# Nanobody variants against a RidA family protein

The target was a bacterial RidA family protein: MSEERRAEGLPFSEAVRVGDLLILSGQIGRDPATRQLVGGGIGPETRQTLENIRATLERYGSSMDRVVKCTAMLADMAEWPAMNEVYTTFFPEHKPARSAFGASGLALGARVEIECWATVG

The starting nanobody, numbered sequentially rather than by an antibody scheme, was: QWQLVESGGGLVQAGGSLRLSCTASGFTSRIIAMGWYRQTAGNEREWVAFKGSDDKAYYADSVKGRFTISRDNAKNTVYLQMNSLKPEDTAVYYCAANEGGSDIPSWGQGTPVTVSS

This is the structural model for those sequences.
Amino acid sequence: MSEERRAEGLPFSEAVRVGDLLILSGQIGRDPATRQLVGGGIGPETRQTLENIRATLERYGSSMDRVVKCTAMLADMAEWPAMNEVYTTFFPEHKPARSAFGASGLALGARVEIECWATVG
Amino acid sequence: QWQLVESGGGLVQAGGSLRLSCTASGFTSRIIAMGWYRQTAGNEREWVAFKGSDDKAYYADSVKGRFTISRDNAKNTVYLQMNSLKPEDTAVYYCAANEGGSDIPSWGQGTPVTVSS
Repeated sequence: MSEERRAEGLPFSEAVRVGDLLILSGQIGRDPATRQLVGGGIGPETRQTLENIRATLERYGSSMDRVVKCTAMLADMAEWPAMNEVYTTFFPEHKPARSAFGASGLALGARVEIECWATVG
Repeated sequence: QWQLVESGGGLVQAGGSLRLSCTASGFTSRIIAMGWYRQTAGNEREWVAFKGSDDKAYYADSVKGRFTISRDNAKNTVYLQMNSLKPEDTAVYYCAANEGGSDIPSWGQGTPVTVSS
């Protein structure tokens, strides 16, 4: 469990390792410095979400090119194209398995939340 | 099987208008969002506008203020009103639909739009 999540007293880990798999909690587009959602809607939020995922993977000894599965949760499925436009820039060659679907709402009013699994070791 | 049938494409002079329509049929689950992509020669397909079942519509920056998307949910039909057309709007326009529970949109065959200068 990261120091950030322990300091916040949250009831879950940011990542859990199971054998050669690293399983991440879902991430939203919080600016790591301010801890607020970035402004500008689905595009900037998707970018920041995936940057947060990349940073988490790297802290645990993994990388974006080791990601095997992502789940993208959208506050409004009509924003899928704008989300996907940014998402694909993070996986220009390697493409993880993916699910995407709409949810009734996301934490802090986020437009997108993404959960990824990756190999590690 | 499912179909997405586009209509309304054609040739128009710059500054003109066109209205595209697309009707979905034969889908096995509820269509939760519909919209449009376009593709110019030698380029990747880019999204244009998308709309869910509510009043919210989403537009690519390049078309905001010029294009309007609307949807008739009862008929599973989406419309794209394209005003103030520019030569750079020349493309094949593809209807797209997202079903519940599916990440991958379904695509139409495309309708060509040519905007002459």

All structures and effects on binding described here were computed, not measured.

## Design 1: G52K

The first change put lysine in place of G52, a residue in the binder's CDR2 that only grazed the target's A78. G52K pushed predicted binding downward, and the starting design was kept. The model could not place the variant reliably on the target. Glycine has no side chain, so a long, charged one may not have found room there.

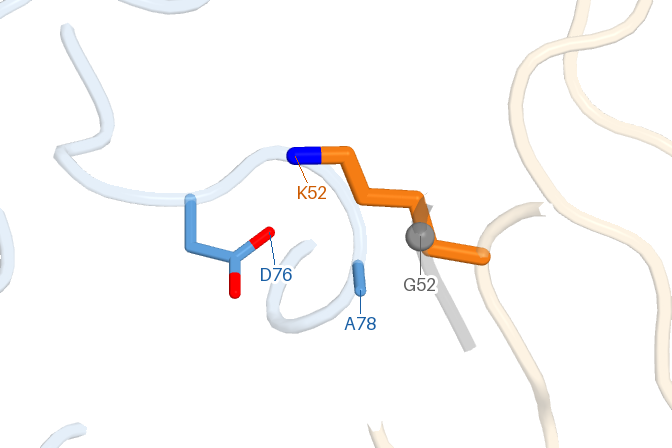
G52K near target D76 and A78, with the old residue in gray, the new side chain in orange and the target's residues in blue. Each close-up shows one of several predicted models, with close polar atoms joined by dashes; a bond that most other predictions lack is treated as absent in the text.

## Design 2: G52L and P105T

The same glycine became leucine, while P105 in CDR3, which rested against the target's W80, became threonine. The model indicated that the pair weakened the interface, and neither change was kept. No dependable binding geometry emerged. Crowding at position 52 would explain both this result and the previous one, although P105T may also have contributed.

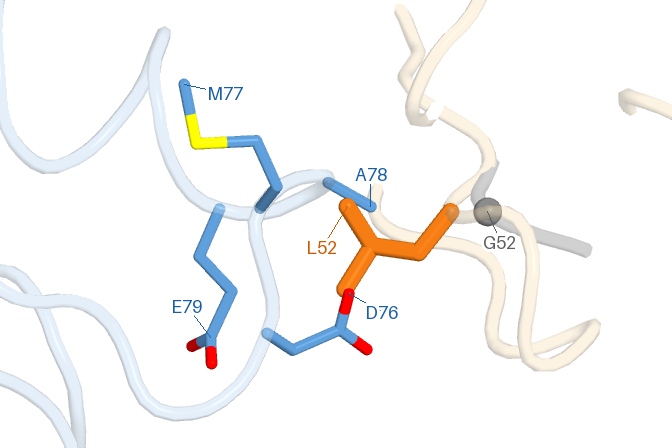
G52L, laid onto the earlier design's pose, beside target D76, M77, A78 and E79.

## Design 3: D103W

D103 in CDR3 was changed to tryptophan. The aspartate had hydrogen-bonded to the target's W80, formed a salt bridge with its R98 and lain against its A100. In the computational screen, D103W was predicted to weaken binding, so the starting design stood. The variant's placement was uncertain. A bulky, neutral ring cannot form a salt bridge with arginine, which probably accounted for part of the loss.

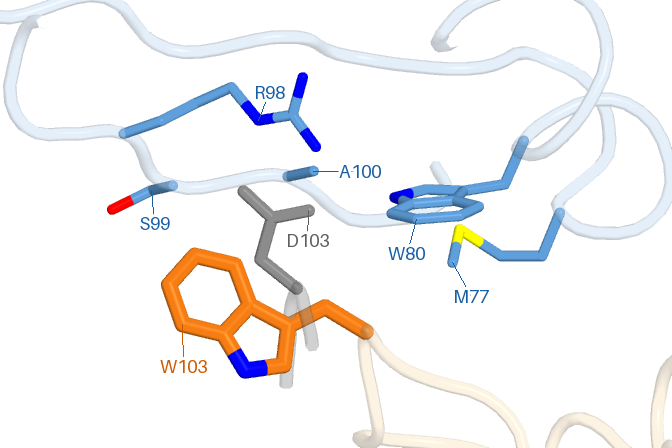
D103W with target M77, W80, R98, S99 and A100.

## Design 4: G52R

The binder's G52, at the edge of the target's A78, was replaced with arginine. This change drove predicted binding below that of the starting design and was dropped. Again the model found no convincing complex. Since charged and hydrophobic replacements had fared alike, size or the loss of glycine's backbone freedom seemed a likelier cause than charge.

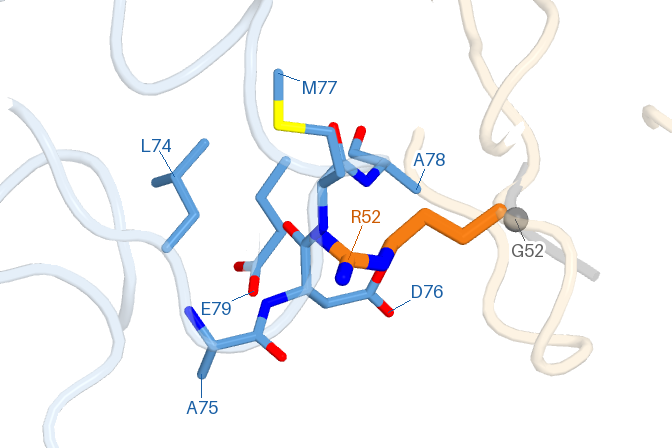
G52R, superimposed on the earlier design's pose, with target residues L74 through E79.

## Design 5: N98F

N98 in the binder's CDR3, which only brushed the target's M77 and W80, became phenylalanine. According to the model, N98F strengthened the interface, and this became the best design so far.

The new ring settled against both M77 and W80. These helix residues offer largely nonpolar surfaces, which phenylalanine probably covered better than a small, polar amide could. Elsewhere, the binder's D103 gained a hydrogen bond to the backbone of target A100, while its P105 lost contact with target W80.

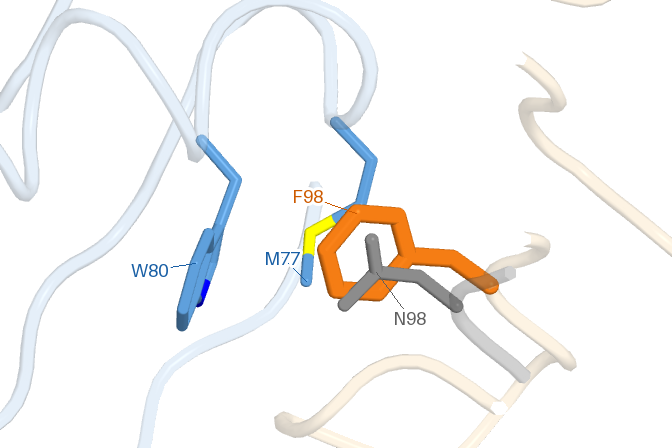
N98F beside target M77 and W80.

## Design 6: A33S and F98S

In the N98F design, serine replaced both A33 in CDR1, which touched target A78, and F98, which covered target M77 and W80. The screen predicted weaker binding, and the pair was discarded. S33 still met A78, but S98 made no steady contact, and the return of the binder's P105 to W80 did not compensate. Losing the ring was the likelier cause, though the changes were not tested separately.

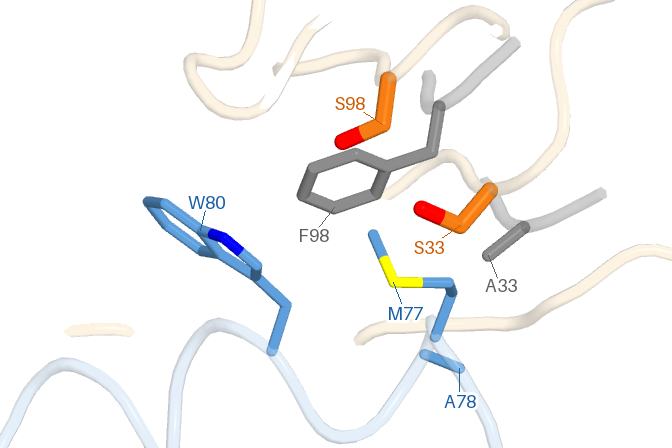
A33S and F98S with target M77, A78 and W80.

## Design 7: K51I and G52A

Two CDR2 neighbors changed together, K51 to isoleucine and G52 to alanine. Both had lightly touched the target's A78, and the glycine also skirted its D76. The pair pushed predicted binding sharply downward from the N98F design and was not kept. The model gave no trustworthy arrangement of the chains. Even a methyl group may have been too much at position 52, but K51I could equally have been responsible.

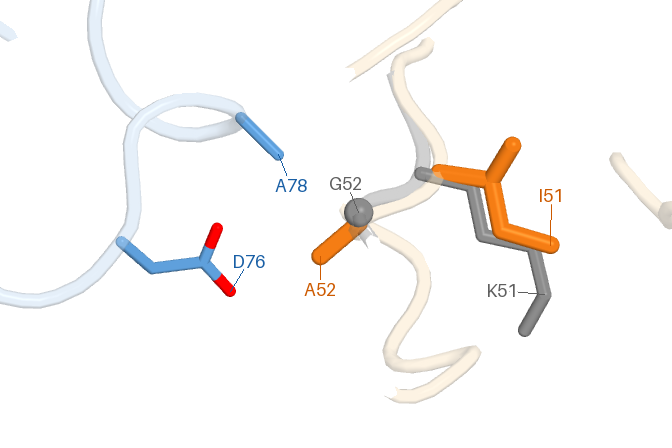
K51I and G52A, laid onto the earlier design's pose, near target D76 and A78.

## Design 8: K56R and Y58H

In CDR2, K56 became arginine and Y58 became histidine. The lysine had scarcely reached the target's D76, whereas the tyrosine hydrogen-bonded to D76 and lay across D76, A78 and E79. The model reported a weaker interface than with N98F alone, so both changes were dropped.

H58 kept the hydrogen bond and the contacts with A78 and E79, but no longer fitted closely against D76. R56 brought its positive charge near the target's R111, and the binder's D103 lost its bond to the backbone of target A100. Repulsion, the smaller ring or both could explain the decline.

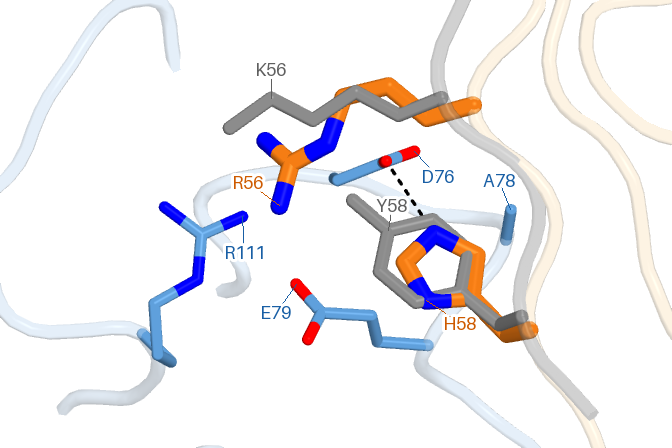
K56R and Y58H with target D76, A78, E79 and R111.

## Design 9: S102P

Proline replaced S102 in CDR3, a residue in marginal contact with the target's M77 and A100. In the screen, S102P was predicted to leave binding about unchanged, and N98F alone remained the best design so far. P102 had no lasting contact with the target, although binder A33 now reached target M77 and binder P105 reached target W80. The serine side chain apparently contributed little.

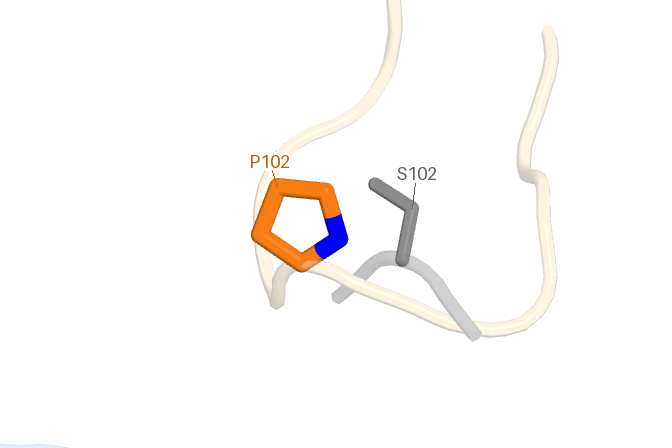
S102P, with no target residue close enough to be drawn.

## Design 10: Y58K

The binder's Y58, which hydrogen-bonded to target D76 and also covered A78 and E79, was changed to lysine. Y58K sent predicted binding steeply downward and was rejected. The variant could not be positioned with confidence. A positive charge might seem suited to the acidic D76 and E79, but a flexible chain apparently could not substitute for a flat ring bearing a well-placed hydroxyl.

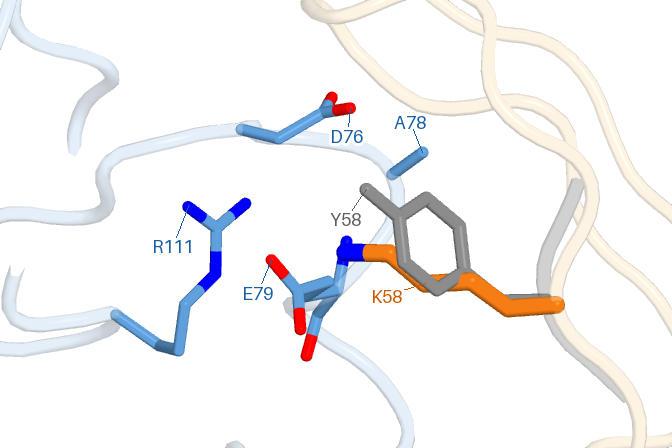
Y58K, overlaid on the earlier design's pose, with target D76, A78, E79 and R111.

## Design 11: G101N and D103E

In CDR3, G101 became asparagine and D103 became glutamate. The glycine had no steady partner. The aspartate, at this stage, touched target A100 and made backbone-mediated hydrogen bonds with target W80 and A100. The model indicated that the pair strengthened the interface, and both changes joined N98F in the best design so far.

E103 lay against W80 and A100, hydrogen-bonded to W80 and formed a salt bridge with the target's R98. N101 just reached the target's A100 and F101. Glutamate's extra methylene plausibly helped the acid reach the arginine while adding contact with W80, but neither change could be credited alone.

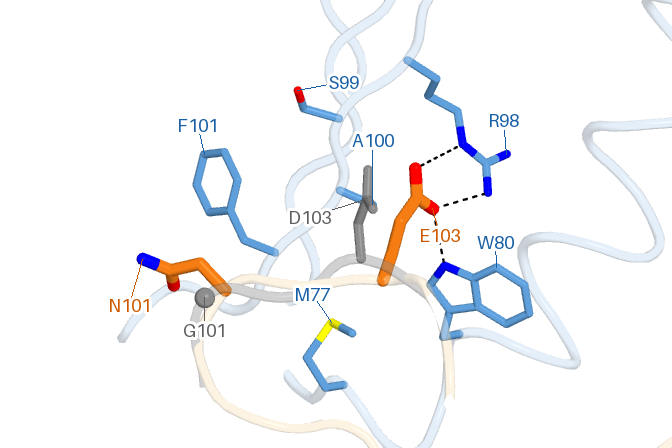
G101N and D103E with target residues including W80, R98, A100 and F101.

## Design 12: K56E and E103Y

The binder's K56, in faint contact with target D76, became glutamate. Its E103, which engaged target W80, R98 and A100, became tyrosine. The screen predicted far weaker binding than for design 11, and the pair was dropped. No reliable complex was obtained. Tyrosine removed the charge needed for the salt bridge, and E56 may also have been repelled by D76.

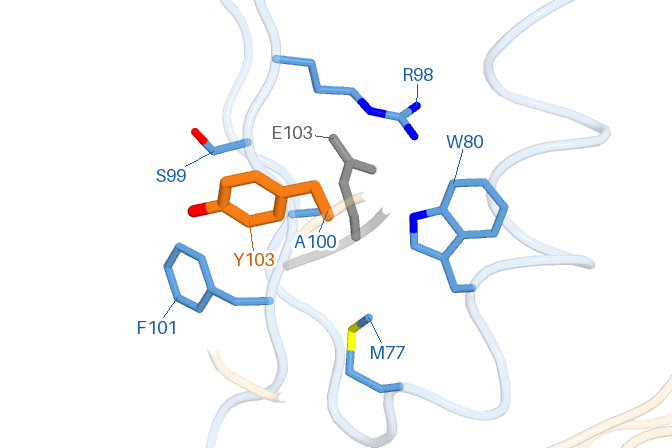
E103Y, laid onto the earlier design's pose, with target residues including W80, R98 and A100.

## Design 13: S102Y and E103V

In CDR3, tyrosine replaced S102, which skimmed target M77, and valine replaced E103, the partner of target R98. Together they pushed predicted binding far downward, leaving design 11 in place. The model did not settle on a binding geometry. Valine has neither glutamate's reach nor its charge, a plausible cause, though added bulk at position 102 could also have mattered.

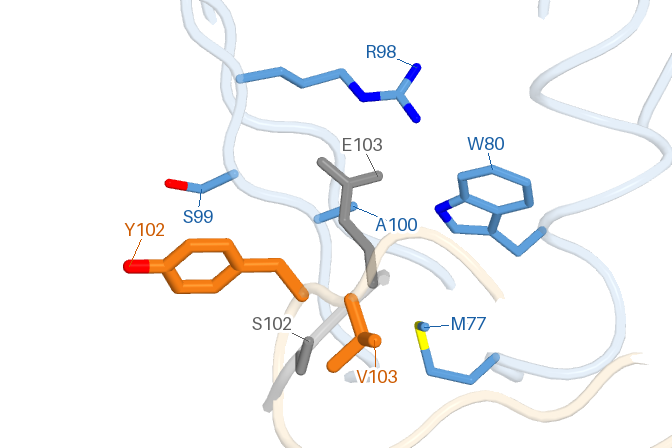
S102Y and E103V with target M77, W80, R98, S99 and A100.

## Design 14: E103I

The binder's E103, in contact with target W80, R98 and A100, was next changed on its own, to isoleucine. By the model's account, E103I greatly weakened the interface, and the glutamate was retained. I103 made only glancing contact with those residues, without the hydrogen bond or salt bridge, although binder P105 regained W80. This isolated change suggested that the site needed an acidic group, for which hydrophobic bulk was no substitute.

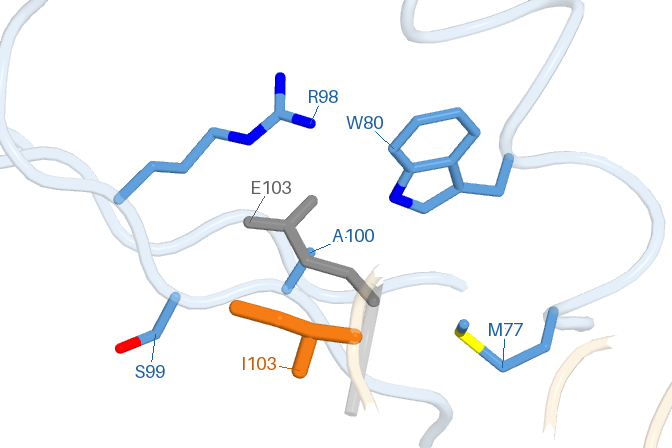
E103I among target M77, W80, R98, S99 and A100.

## Design 15: I32L and F98W

I32 in CDR1, which leaned on target M77, became leucine, and F98 in CDR3, against target M77 and W80, became tryptophan. In the screen, the pair was predicted to weaken binding severely, so design 11 stood. The variant's position on the target was unresolved. Both changes preserved hydrophobicity but altered shape, so either may have spoiled a close fit around M77.

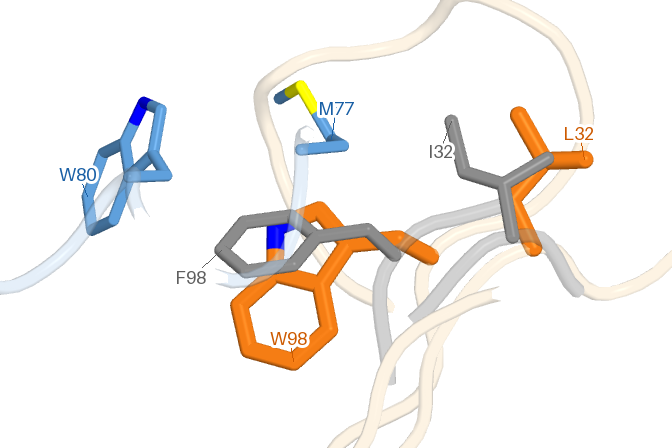
I32L and F98W beside target M77 and W80.

## Design 16: F98S and N101G

The binder's F98, seated on target M77 and W80, became serine, while its N101, lightly touching target A100 and F101, reverted to glycine. Predicted binding fell far below that of design 11, and neither change was kept. Neither new residue held a steady contact. As in design 6, uncovering M77 and W80 was a likely cost, though the second change prevented a firm assignment.

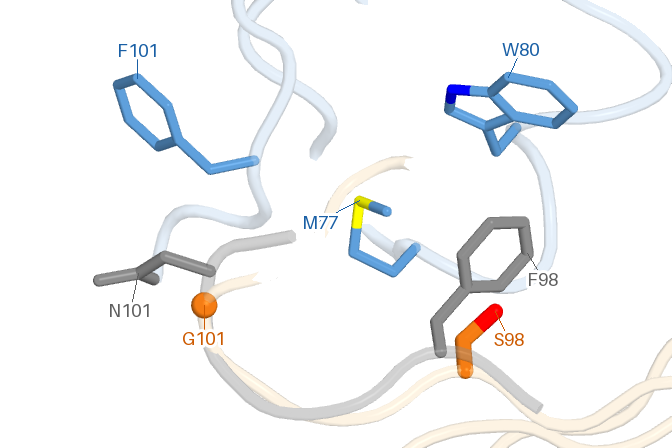
F98S and N101G with target M77, W80 and F101.

## Design 17: F98Y

Changing the binder's F98 to tyrosine added only a hydroxyl to the ring that met target M77 and W80. The model judged the interface much weaker, and phenylalanine stayed. Y98 still lay against both residues, so the contacts did not explain the loss. One possibility was that the hydroxyl lacked room or a hydrogen-bonding partner.

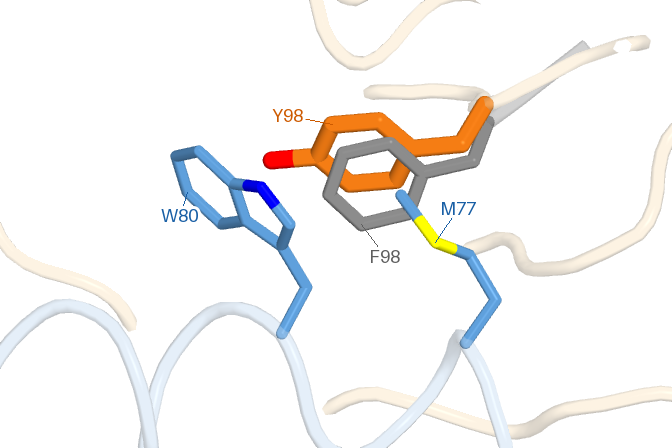
F98Y next to target M77 and W80.

## Design 18: P105I

Isoleucine replaced P105 in CDR3. The proline had touched target W80 in several earlier designs but had no steady contact in design 11. In the screen, P105I was predicted to strengthen binding, and it was added to the best design so far.

I105 rested against W80, and the binder's N101 gained contact with the target's G102. The branched side chain probably reached the tryptophan more easily than proline's compact ring, and removing proline may also have let the loop adjust.

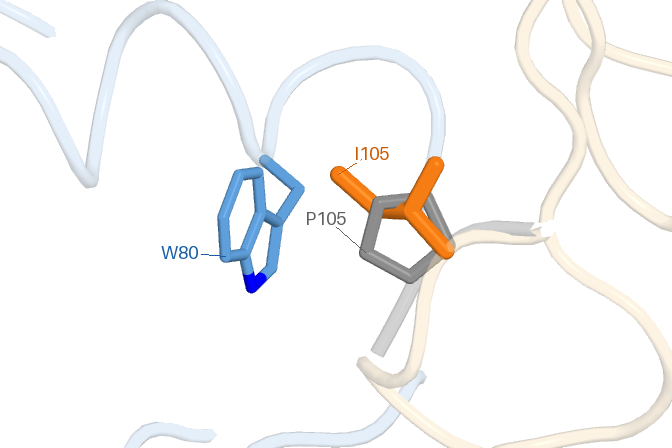
P105I beside target W80.

## Design 19: Y58W

Tryptophan replaced the binder's Y58, which hydrogen-bonded to target D76 and spanned D76, A78 and E79. Y58W pushed predicted binding sharply downward from design 18 and was not kept. W58 still met A78 and E79 but lost both the hydrogen bond and the close fit with D76. Together with the histidine and lysine variants, this suggested that the site depended on tyrosine's particular combination of ring shape and hydroxyl.

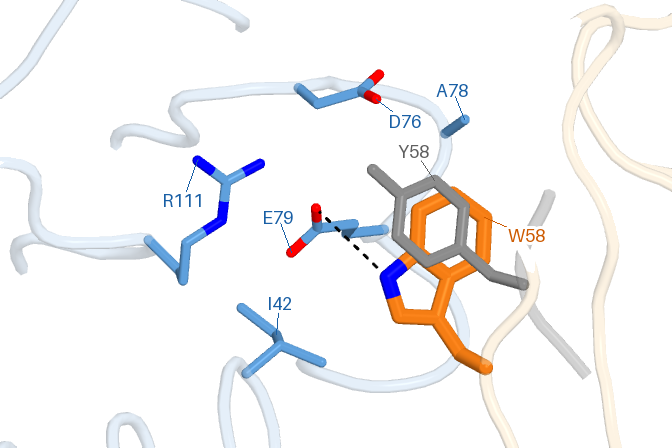
Y58W with target I42, D76, A78, E79 and R111.

## The resulting sequence

The best design overall was design 18, which carried N98F, G101N, D103E and P105I, all in CDR3. It was predicted to bind far better than the starting nanobody, and its interface was modelled with confidence.

Its sequence was: QWQLVESGGGLVQAGGSLRLSCTASGFTSRIIAMGWYRQTAGNEREWVAFKGSDDKAYYADSVKGRFTISRDNAKNTVYLQMNSLKPEDTAVYYCAAFEGNSEIISWGQGTPVTVSS

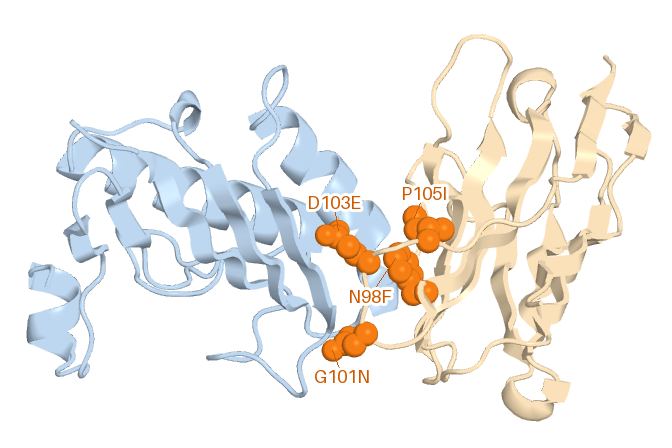
The whole final complex, with the target in pale blue, the binder in pale orange and the side chains that differ from the start as orange spheres.

## What the target wanted from a binder

The predictions favored closely fitted hydrophobic side chains along the target's helix. The binder's I32 and F98 covered target M77, and its F98 and I105 covered target W80. Binder A33 and F50 met target A78, while binder Y37, W47 and F50 gathered around target P81, although those three aromatic residues were never varied.

The favored polar contacts flanked this patch. Tyrosine at binder position 58 hydrogen-bonded to target D76. An acid at position 103, glutamate in the best design, paired with target R98 and hydrogen-bonded to W80 and the backbone of A100. The binder's N101, introduced together with that glutamate, touched target F101 and bonded to the backbone of target G102.

The predictions favored keeping glycine at binder position 52 and disfavored large side chains there. They also disfavored uncharged replacements at 103, lysine or tryptophan at 58, and small polar residues at 98, where even tyrosine fell far short of phenylalanine.